# Substitutions in a nanobody against TsaB

The target was the tRNA threonylcarbamoyladenosine biosynthesis protein TsaB from Gammaproteobacteria.

Target sequence: MTTILALDTSTDYCSVAIWREGLLASRDEHLPRQHTRQLLPMVDEVLREASMSLKDVDAIAFGAGPGSFTGLRICLGFAQGLAYSVDVPLIPVSTLCAVALAASERFSESDVTVLQDARMNELYVGHYRGKTAAQISPVNQDRLLKPNDISVDASSWVVGDGLDLLSDELQEALKPRYLGSVAPSARYIAALALPLFESGATVPAHLAEPVYLRNEVSWQKRVKKSDAINP

Starting nanobody (VHH), numbered sequentially along the chain: EVQLVESGGGLVQAGESLRLSCAASGSISDVIWAGWYRQPPGKQREGVAAIFEDGTTFYAESVKGRFAISKANAKNTVYLQMNSLRPEDTAVYYCKVFTPEGDYWGQGTQVTVSS

Predicted starting complex, target first:
Amino acid sequence: MTTILALDTSTDYCSVAIWREGLLASRDEHLPRQHTRQLLPMVDEVLREASMSLKDVDAIAFGAGPGSFTGLRICLGFAQGLAYSVDVPLIPVSTLCAVALAASERFSESDVTVLQDARMNELYVGHYRGKTAAQISPVNQDRLLKPNDISVDASSWVVGDGLDLLSDELQEALKPRYLGSVAPSARYIAALALPLFESGATVPAHLAEPVYLRNEVSWQKRVKKSDAINP
Amino acid sequence: EVQLVESGGGLVQAGESLRLSCAASGSISDVIWAGWYRQPPGKQREGVAAIFEDGTTFYAESVKGRFAISKANAKNTVYLQMNSLRPEDTAVYYCKVFTPEGDYWGQGTQVTVSS
């Protein structure tokens, strides 16, 4: 039986879940600017509630983005540290896919477009179809787009906090299909990670990276240059 | 621009101890963890130990019980105490500091353990 520990700190929420044949325990806390202090205690609480130790974990899943640059790195840092102690792989999971799964589960809709405010008058956009973690898949890649470049299929339901960035005309057109905001909870990241683990879509902890859609080339150059300077 | 400088490496006999130090040239804010990687001859870099801001420590299975990581915040320094050294611990050891804003790496220090 596969045991997955999942983390997300891509939002102001700190989220932890443990999964083995279903959700065993989870915690979701609104902890702005407190993620670094509370994440490890929350992991301990979740493991204790599940009557498990970190040694029982087969993989650690994390919200890989897109999302807040700082939040994604906090999540990655903790996932990497935990994985070293038990020598397990990491499973990066799209935070937009997790939001889409959460929305699909809550509202019983199977075609979901996530519009998330990416700041600087841009949006993270994901389009997903499927009602379960095993079935959900992207219609296209997660993207960073300007409001004028947004289009939403007529069959798709809309979630996220980015609706207000769109033109007045598009906002009005989408309102009847808007479901509100939904957070990428670690329970959905864990559920999505299971089929990824079974298919071998894992990474060694030291090679894991978040998805940085904004200025992706710039961020990659910074990381690569740091590695090259310090052999 | 903050630099990490490792020291304390060298040649020792199996069973002996070494203590590595990693000193930052200036203050680094919002550290998530600081730690050590190593690159054995002809192998990929691998994680050794990490210490989080709250003092929580994590170790690779191959070094548990033999190595101890610690920090001295007043000196901006992280230490790796390496006891009961084995020839397979021979590697270049690198310090890393992980922050929300980016990574810092040291230049590396050689540790050689002879039989």

All structures and effects described here came from computation, and none was measured in an experiment.

## Step 1: W33F and G102W

Trp33 in the binder's CDR1 lay against target Gly77 and hydrogen-bonded to its backbone, while Gly102 in CDR3 only grazed target Arg73. With both substitutions, the nanobody was predicted to bind far better, and it became the working design.

Phe33 gave up the hydrogen bond but covered target Gly77, Gln80, Gly81 and Tyr84, and Trp102 reached target Arg222. Binder Ile32 also gained contact with Gly77, and binder Lys96 formed a hydrogen bond to Gln80. Glycines leave a flat patch on a helix, which may suit a phenyl ring, although neither substitution was tested alone.

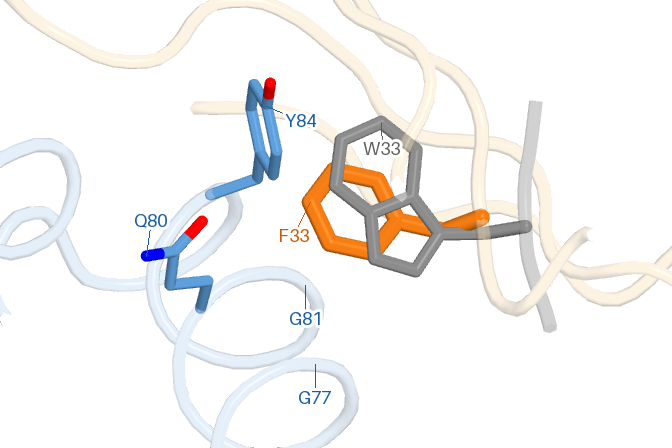
W33F beside target Gly77, Gln80, Gly81 and Tyr84, with the old side chain in gray, the new one in orange and target residues in blue. In every panel, a dashed line is a polar contact in that particular model; the text goes by what most predictions agree on, which may be fewer bonds.

## Step 2: F58W

Phe58 in CDR2 rested on target Leu54, Leu82 and Ser85. The tryptophan variant scored far below the working design and was dropped.

No reliable binding arrangement emerged, so its contacts could not be read. The larger indole ring probably did not fit the space beside these leucines.

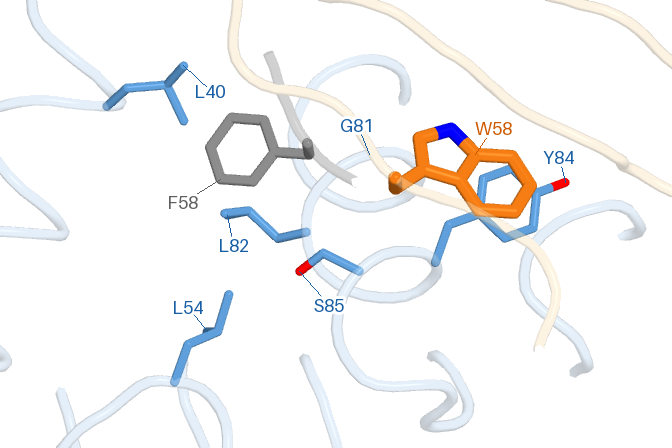
F58W among target Leu40, Leu54, Leu82 and Ser85.

## Step 3: F98H and D103N

In CDR3, Phe98 touched target Arg73, Leu76, Gly77 and Gln80, and Asp103 formed a salt bridge with the same arginine. Predicted affinity was much lower after the double substitution, and the working design stayed as it was.

The variant could not be placed on the target with confidence. Histidine is more polar than phenylalanine and asparagine lacks aspartate's charge, so hydrophobic packing, charge pairing or both may have suffered.

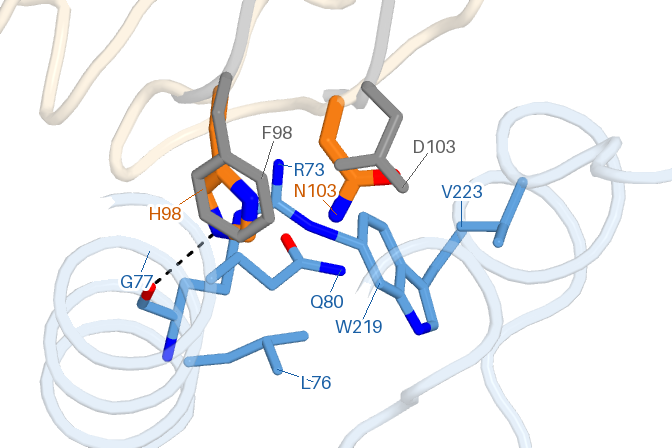
F98H and D103N near target Arg73, Leu76, Gly77, Gln80 and Trp219.

## Step 4: I32L and F52V

Ile32 in CDR1 contacted target Ile74, Gly77 and Phe78, and Phe52 in CDR2 lay against target Leu40, Phe78 and Gly81. The modelled interaction became far weaker, and neither substitution was kept.

The geometry of the new complex was uncertain. Both replacements were still hydrophobic, which suggested that size and shape mattered around target Phe78: leucine branches at a different carbon from isoleucine, and valine fills much less space than a phenyl ring.

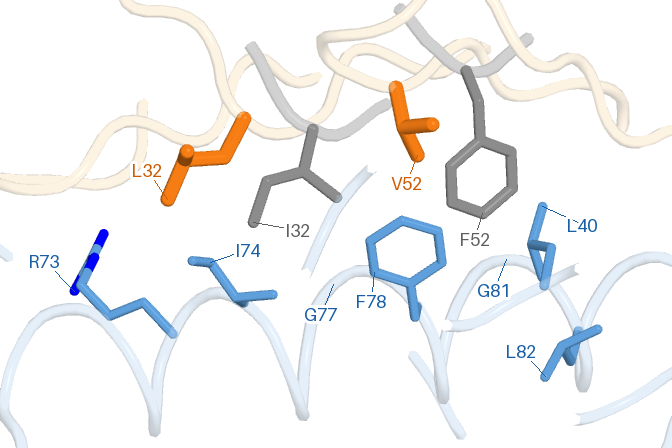
I32L and F52V with target Leu40, Ile74, Gly77, Phe78 and Gly81.

## Step 5: G35M and K96I

Gly35 in CDR1 made only marginal contact with target Tyr84, while Lys96 in CDR3 donated a hydrogen bond to target Gln80. This pair was predicted to bind much worse and was set aside.

There was no dependable model of the complex to inspect. An isoleucine side chain cannot make the bond to Gln80, and methionine may have crowded a site that had held no side chain.

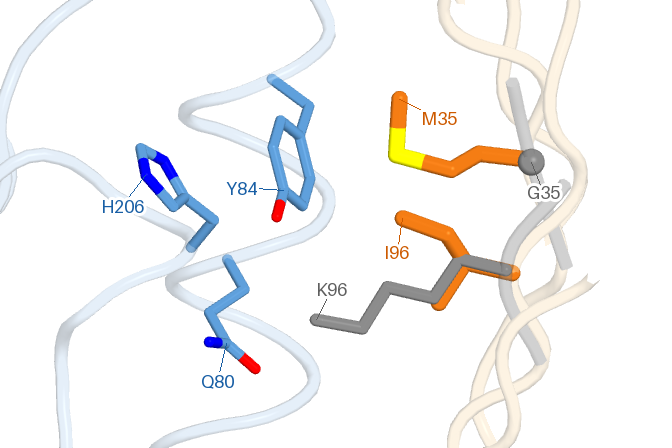
K96I and G35M near target Gln80, Tyr84 and His206.

## Step 6: F33L and E101N

Binder Phe33 spanned target Gly77, Gln80, Gly81 and Tyr84, whereas Glu101 in CDR3 just brushed target Phe69, Arg73, Trp219 and Arg222. Replacing both gave a variant that scored far below the working design, which was retained.

Leu33 held on to Gly81 alone, Asn101 lightly touched target Phe69, Thr70 and Arg73, and binder Pro100 lost its contact with target Ile74. Reduced packing may have contributed, as may the removal of a negative charge near target arginines, but the effects could not be separated.

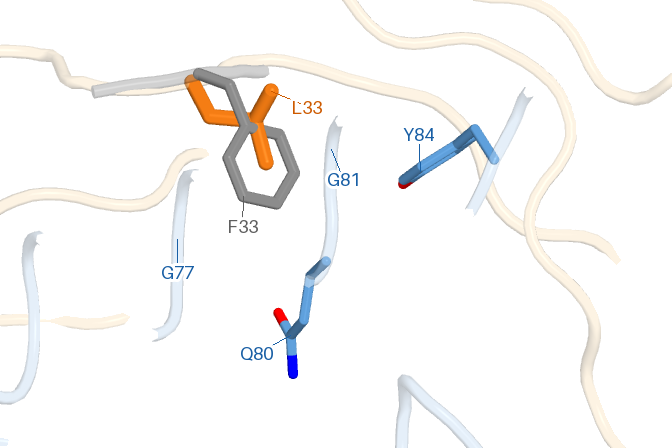
F33L facing target Gly77, Gln80, Gly81 and Tyr84.

## Step 7: P100I

Pro100 in CDR3 sat against target Ile74, with its backbone hydrogen-bonded to target Arg73. Isoleucine raised the predicted affinity, and the substitution entered the working design.

Ile100 preserved both interactions and also reached target Thr70. Farther away, target Lys225 gained a salt bridge with binder Glu1 and a contact with binder Tyr104. The larger, branched side chain probably covered this end of the target helix more fully without disturbing the backbone bond.

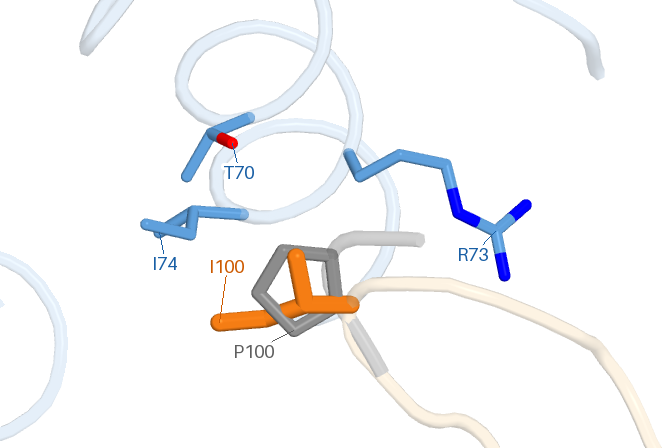
P100I next to target Thr70, Arg73 and Ile74.

## Step 8: V31T and T56S

Val31 in CDR1 had no consistent contact with the target, and Thr56 in CDR2 leaned on target Leu40. The modelled interaction was essentially unchanged, so the pair was not adopted.

Thr31 likewise found no steady partner, Ser56 only skimmed Leu40, and binder Tyr104 lost its contact with target Lys225. Neither that contact nor the methyl group of Thr56 appeared to contribute much.

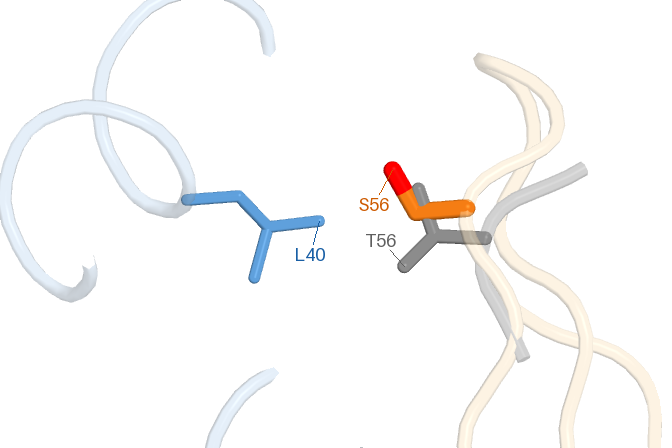
T56S alongside target Leu40.

## Step 9: S29Y and F33T

In CDR1, Ser29 made no lasting target contact, while Phe33 covered the target helix from Gly77 to Tyr84. The variant scored about level with the working design and was not carried forward.

Tyr29 did not engage the target, Thr33 made only faint contact with Gly77 and Gly81, and binder Tyr104 again parted from target Lys225. The contacts did not explain why losing so much packing was tolerated. The result cautioned against treating the ring at position 33 as essential, or blaming step 6 on F33L alone.

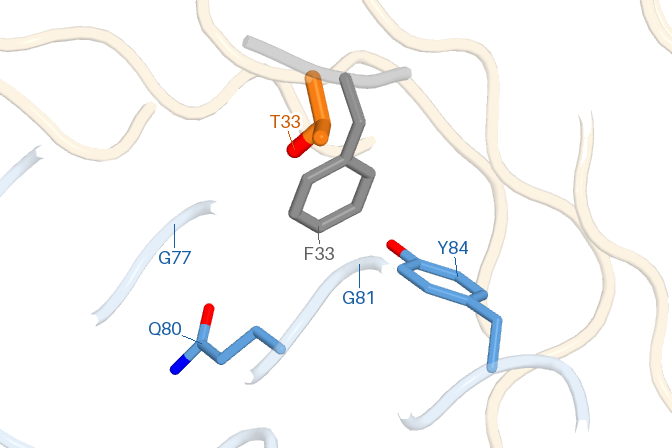
F33T opposite target Gly77, Gln80, Gly81 and Tyr84.

## Step 10: D103W

Asp103 in CDR3 paired with the positive charge of target Arg73. With tryptophan there, the nanobody was predicted to bind worse, and aspartate was retained.

The binder shifted on the target, with Trp103 against target Trp219 and Ile100 reaching target Thr36. The salt bridge disappeared, along with the backbone hydrogen bond from binder Thr99 to Arg73 and the contacts of binder Glu1 and Tyr104 with target Lys225. The new aromatic packing apparently did not make up for these losses.

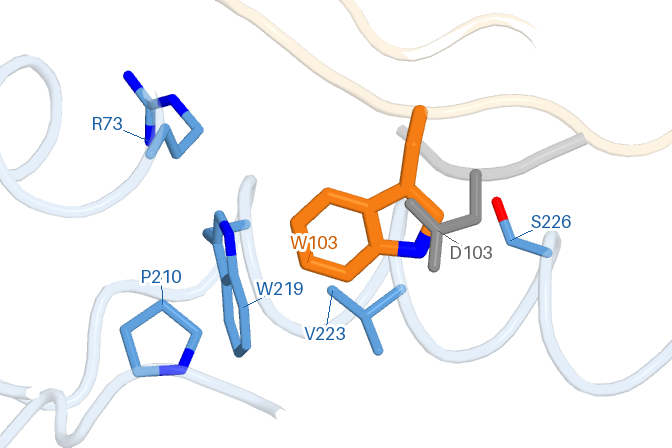
D103W with target Arg73, Pro210, Trp219, Val223 and Ser226.

## Step 11: F98P and T99G

Binder Phe98 lay across target Arg73, Leu76, Gly77 and Gln80, and its CDR3 neighbour Thr99 bonded to Arg73 through the backbone. Predicted affinity fell sharply, and both substitutions were discarded.

The prediction did not settle on a trustworthy binding mode. Beyond the loss of the aromatic ring, proline restricts the backbone and glycine loosens it, so the loop may no longer have held the shape that met Arg73.

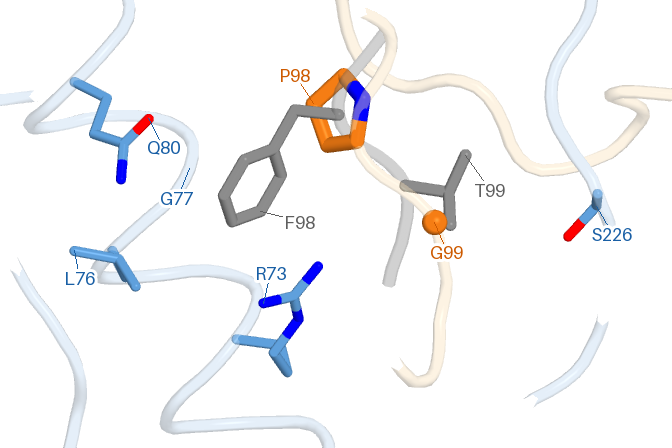
F98P and T99G, overlaid on the working design's pose, near target Arg73, Leu76, Gly77 and Gln80.

## Step 12: F52I

Phe52 in CDR2 occupied the patch formed by target Leu40, Phe78 and Gly81. This single substitution made the modelled interaction much weaker and was rejected.

Ile52 touched the same residues, but the binder moved. Its Glu1 lost the salt bridge to target Lys225, its Phe58 left target Leu54, and its Lys96 lost the hydrogen bond to target Gln80. A shorter side chain may have reached the patch only by displacing the rest of the interface, a reading also consistent with the F52V variant in step 4.

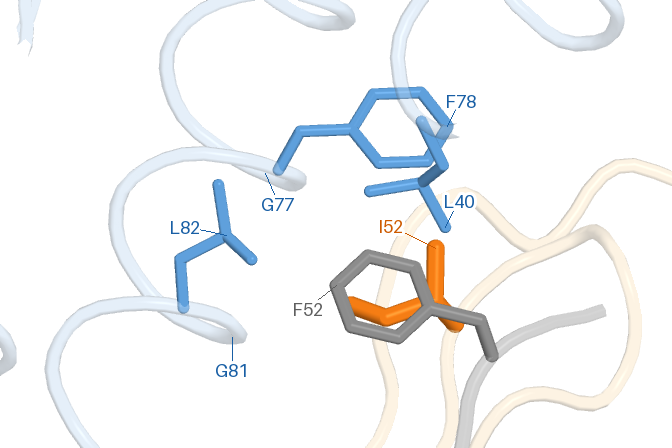
F52I against target Leu40, Gly77, Phe78, Gly81 and Leu82.

## Step 13: D54S and F58L

In CDR2, Asp54 lay at the fringe of target Leu40, and Phe58 contacted target Leu54, Leu82 and Ser85. The double variant scored above the working design and replaced it.

Ser54 remained peripheral, and Leu58 kept Leu82 and Ser85 while giving up target Leu54. Binder Tyr104 also lost its contact with target Lys225, so added contacts did not account for the gain. A smaller residue at position 58 may have fitted more easily, in keeping with the tryptophan result, or removing a charge near hydrophobic Leu40 may have helped.

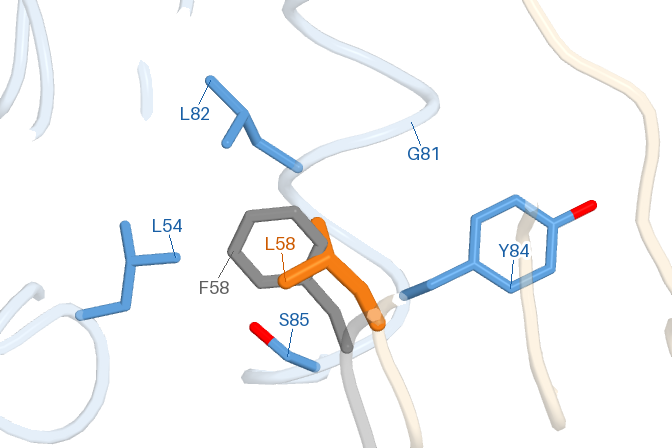
F58L among target Leu54, Gly81, Leu82, Tyr84 and Ser85.

## Step 14: I32V and I100P

Binder Ile32 touched target Ile74, Gly77 and Phe78, while binder Ile100 touched target Thr70 and Ile74 and made a backbone hydrogen bond to Arg73. The pair lowered the predicted affinity, and both isoleucines stayed.

Val32 no longer reached Ile74, and Pro100 lost Thr70 while keeping its other interactions. The return to proline undid step 7 and probably explained at least part of the decline, leaving the cost of valine uncertain.

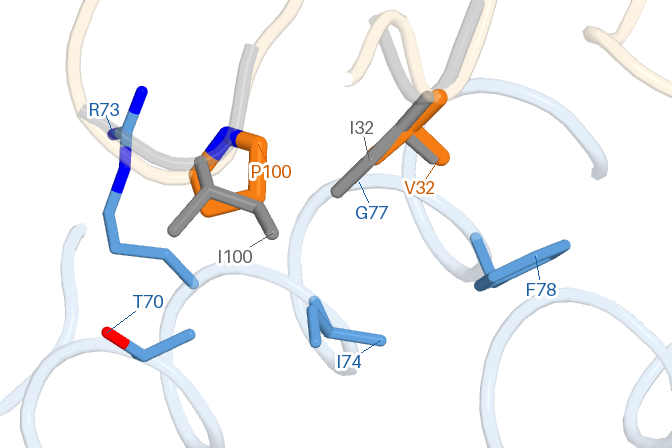
I100P and I32V beside target Thr70, Arg73, Ile74, Gly77 and Phe78.

## Step 15: F98E

The ring of binder Phe98 was seated against target Arg73, Leu76, Gly77 and Gln80. The glutamate variant was predicted to bind far worse and was not kept.

Glu98 formed a salt bridge with Arg73 and still touched Gly77, but it lost Leu76 and Gln80. Binder Ile32 also lost target Ile74, while binder Glu1 gained packing against target Lys225. An extra charge pair seemed a poor exchange for broad nonpolar coverage, particularly as binder Asp103 already paired with that arginine.

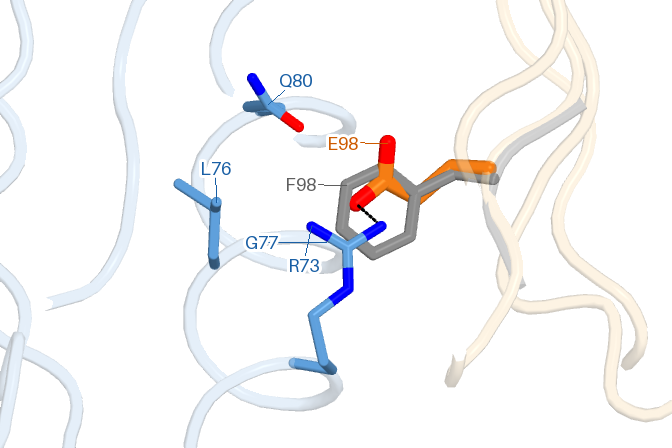
F98E facing target Arg73, Leu76, Gly77 and Gln80.

## The final design

The best design came from step 13. It carried W33F, D54S, F58L, P100I and G102W, scored far above the starting nanobody and had a confidently predicted interface.

Final sequence: EVQLVESGGGLVQAGESLRLSCAASGSISDVIFAGWYRQPPGKQREGVAAIFESGTTLYAESVKGRFAISKANAKNTVYLQMNSLRPEDTAVYYCKVFTIEWDYWGQGTQVTVSS

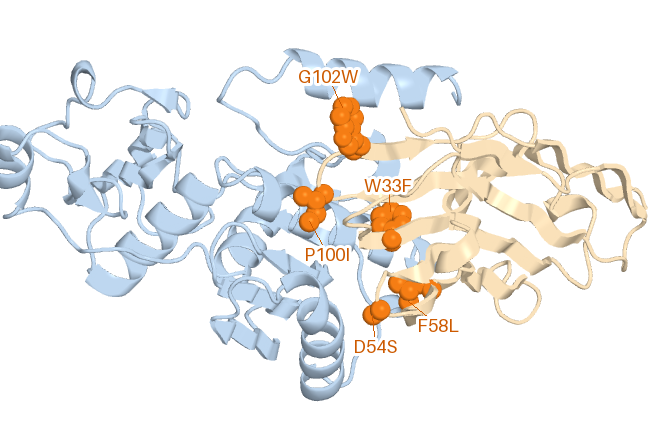
The whole final complex, with the target in pale blue, the binder in pale orange and the side chains that differ from the start as orange spheres.

## What this target wants from a binder

The predictions favored hydrophobic coverage of the target's helical face from Thr70 to Ser85, together with nearby Leu40. The clearest preferences were for phenylalanine at binder positions 52 and 98, where every variant replacing either ring scored far lower. Isoleucine was preferred to proline at position 100. Binder Ile32, Phe33, Ser54, Leu58 and Trp102 belonged to the best combination, but their support came from paired substitutions, and one such pair tolerated threonine at position 33.

Among polar interactions, the models favored an acidic residue at binder position 103 and a CDR3 backbone able to hydrogen-bond to target Arg73 through positions 99, 100 and 102. The bond from binder Lys96 to target Gln80 may also have helped.

The predictions argued against tryptophan at binder positions 58 and 103, smaller aliphatic residues at 52, and polar or charged residues or proline at 98. A new contact was generally not favored when it came at the expense of the helix packing or the salt bridge from binder Asp103 to target Arg73.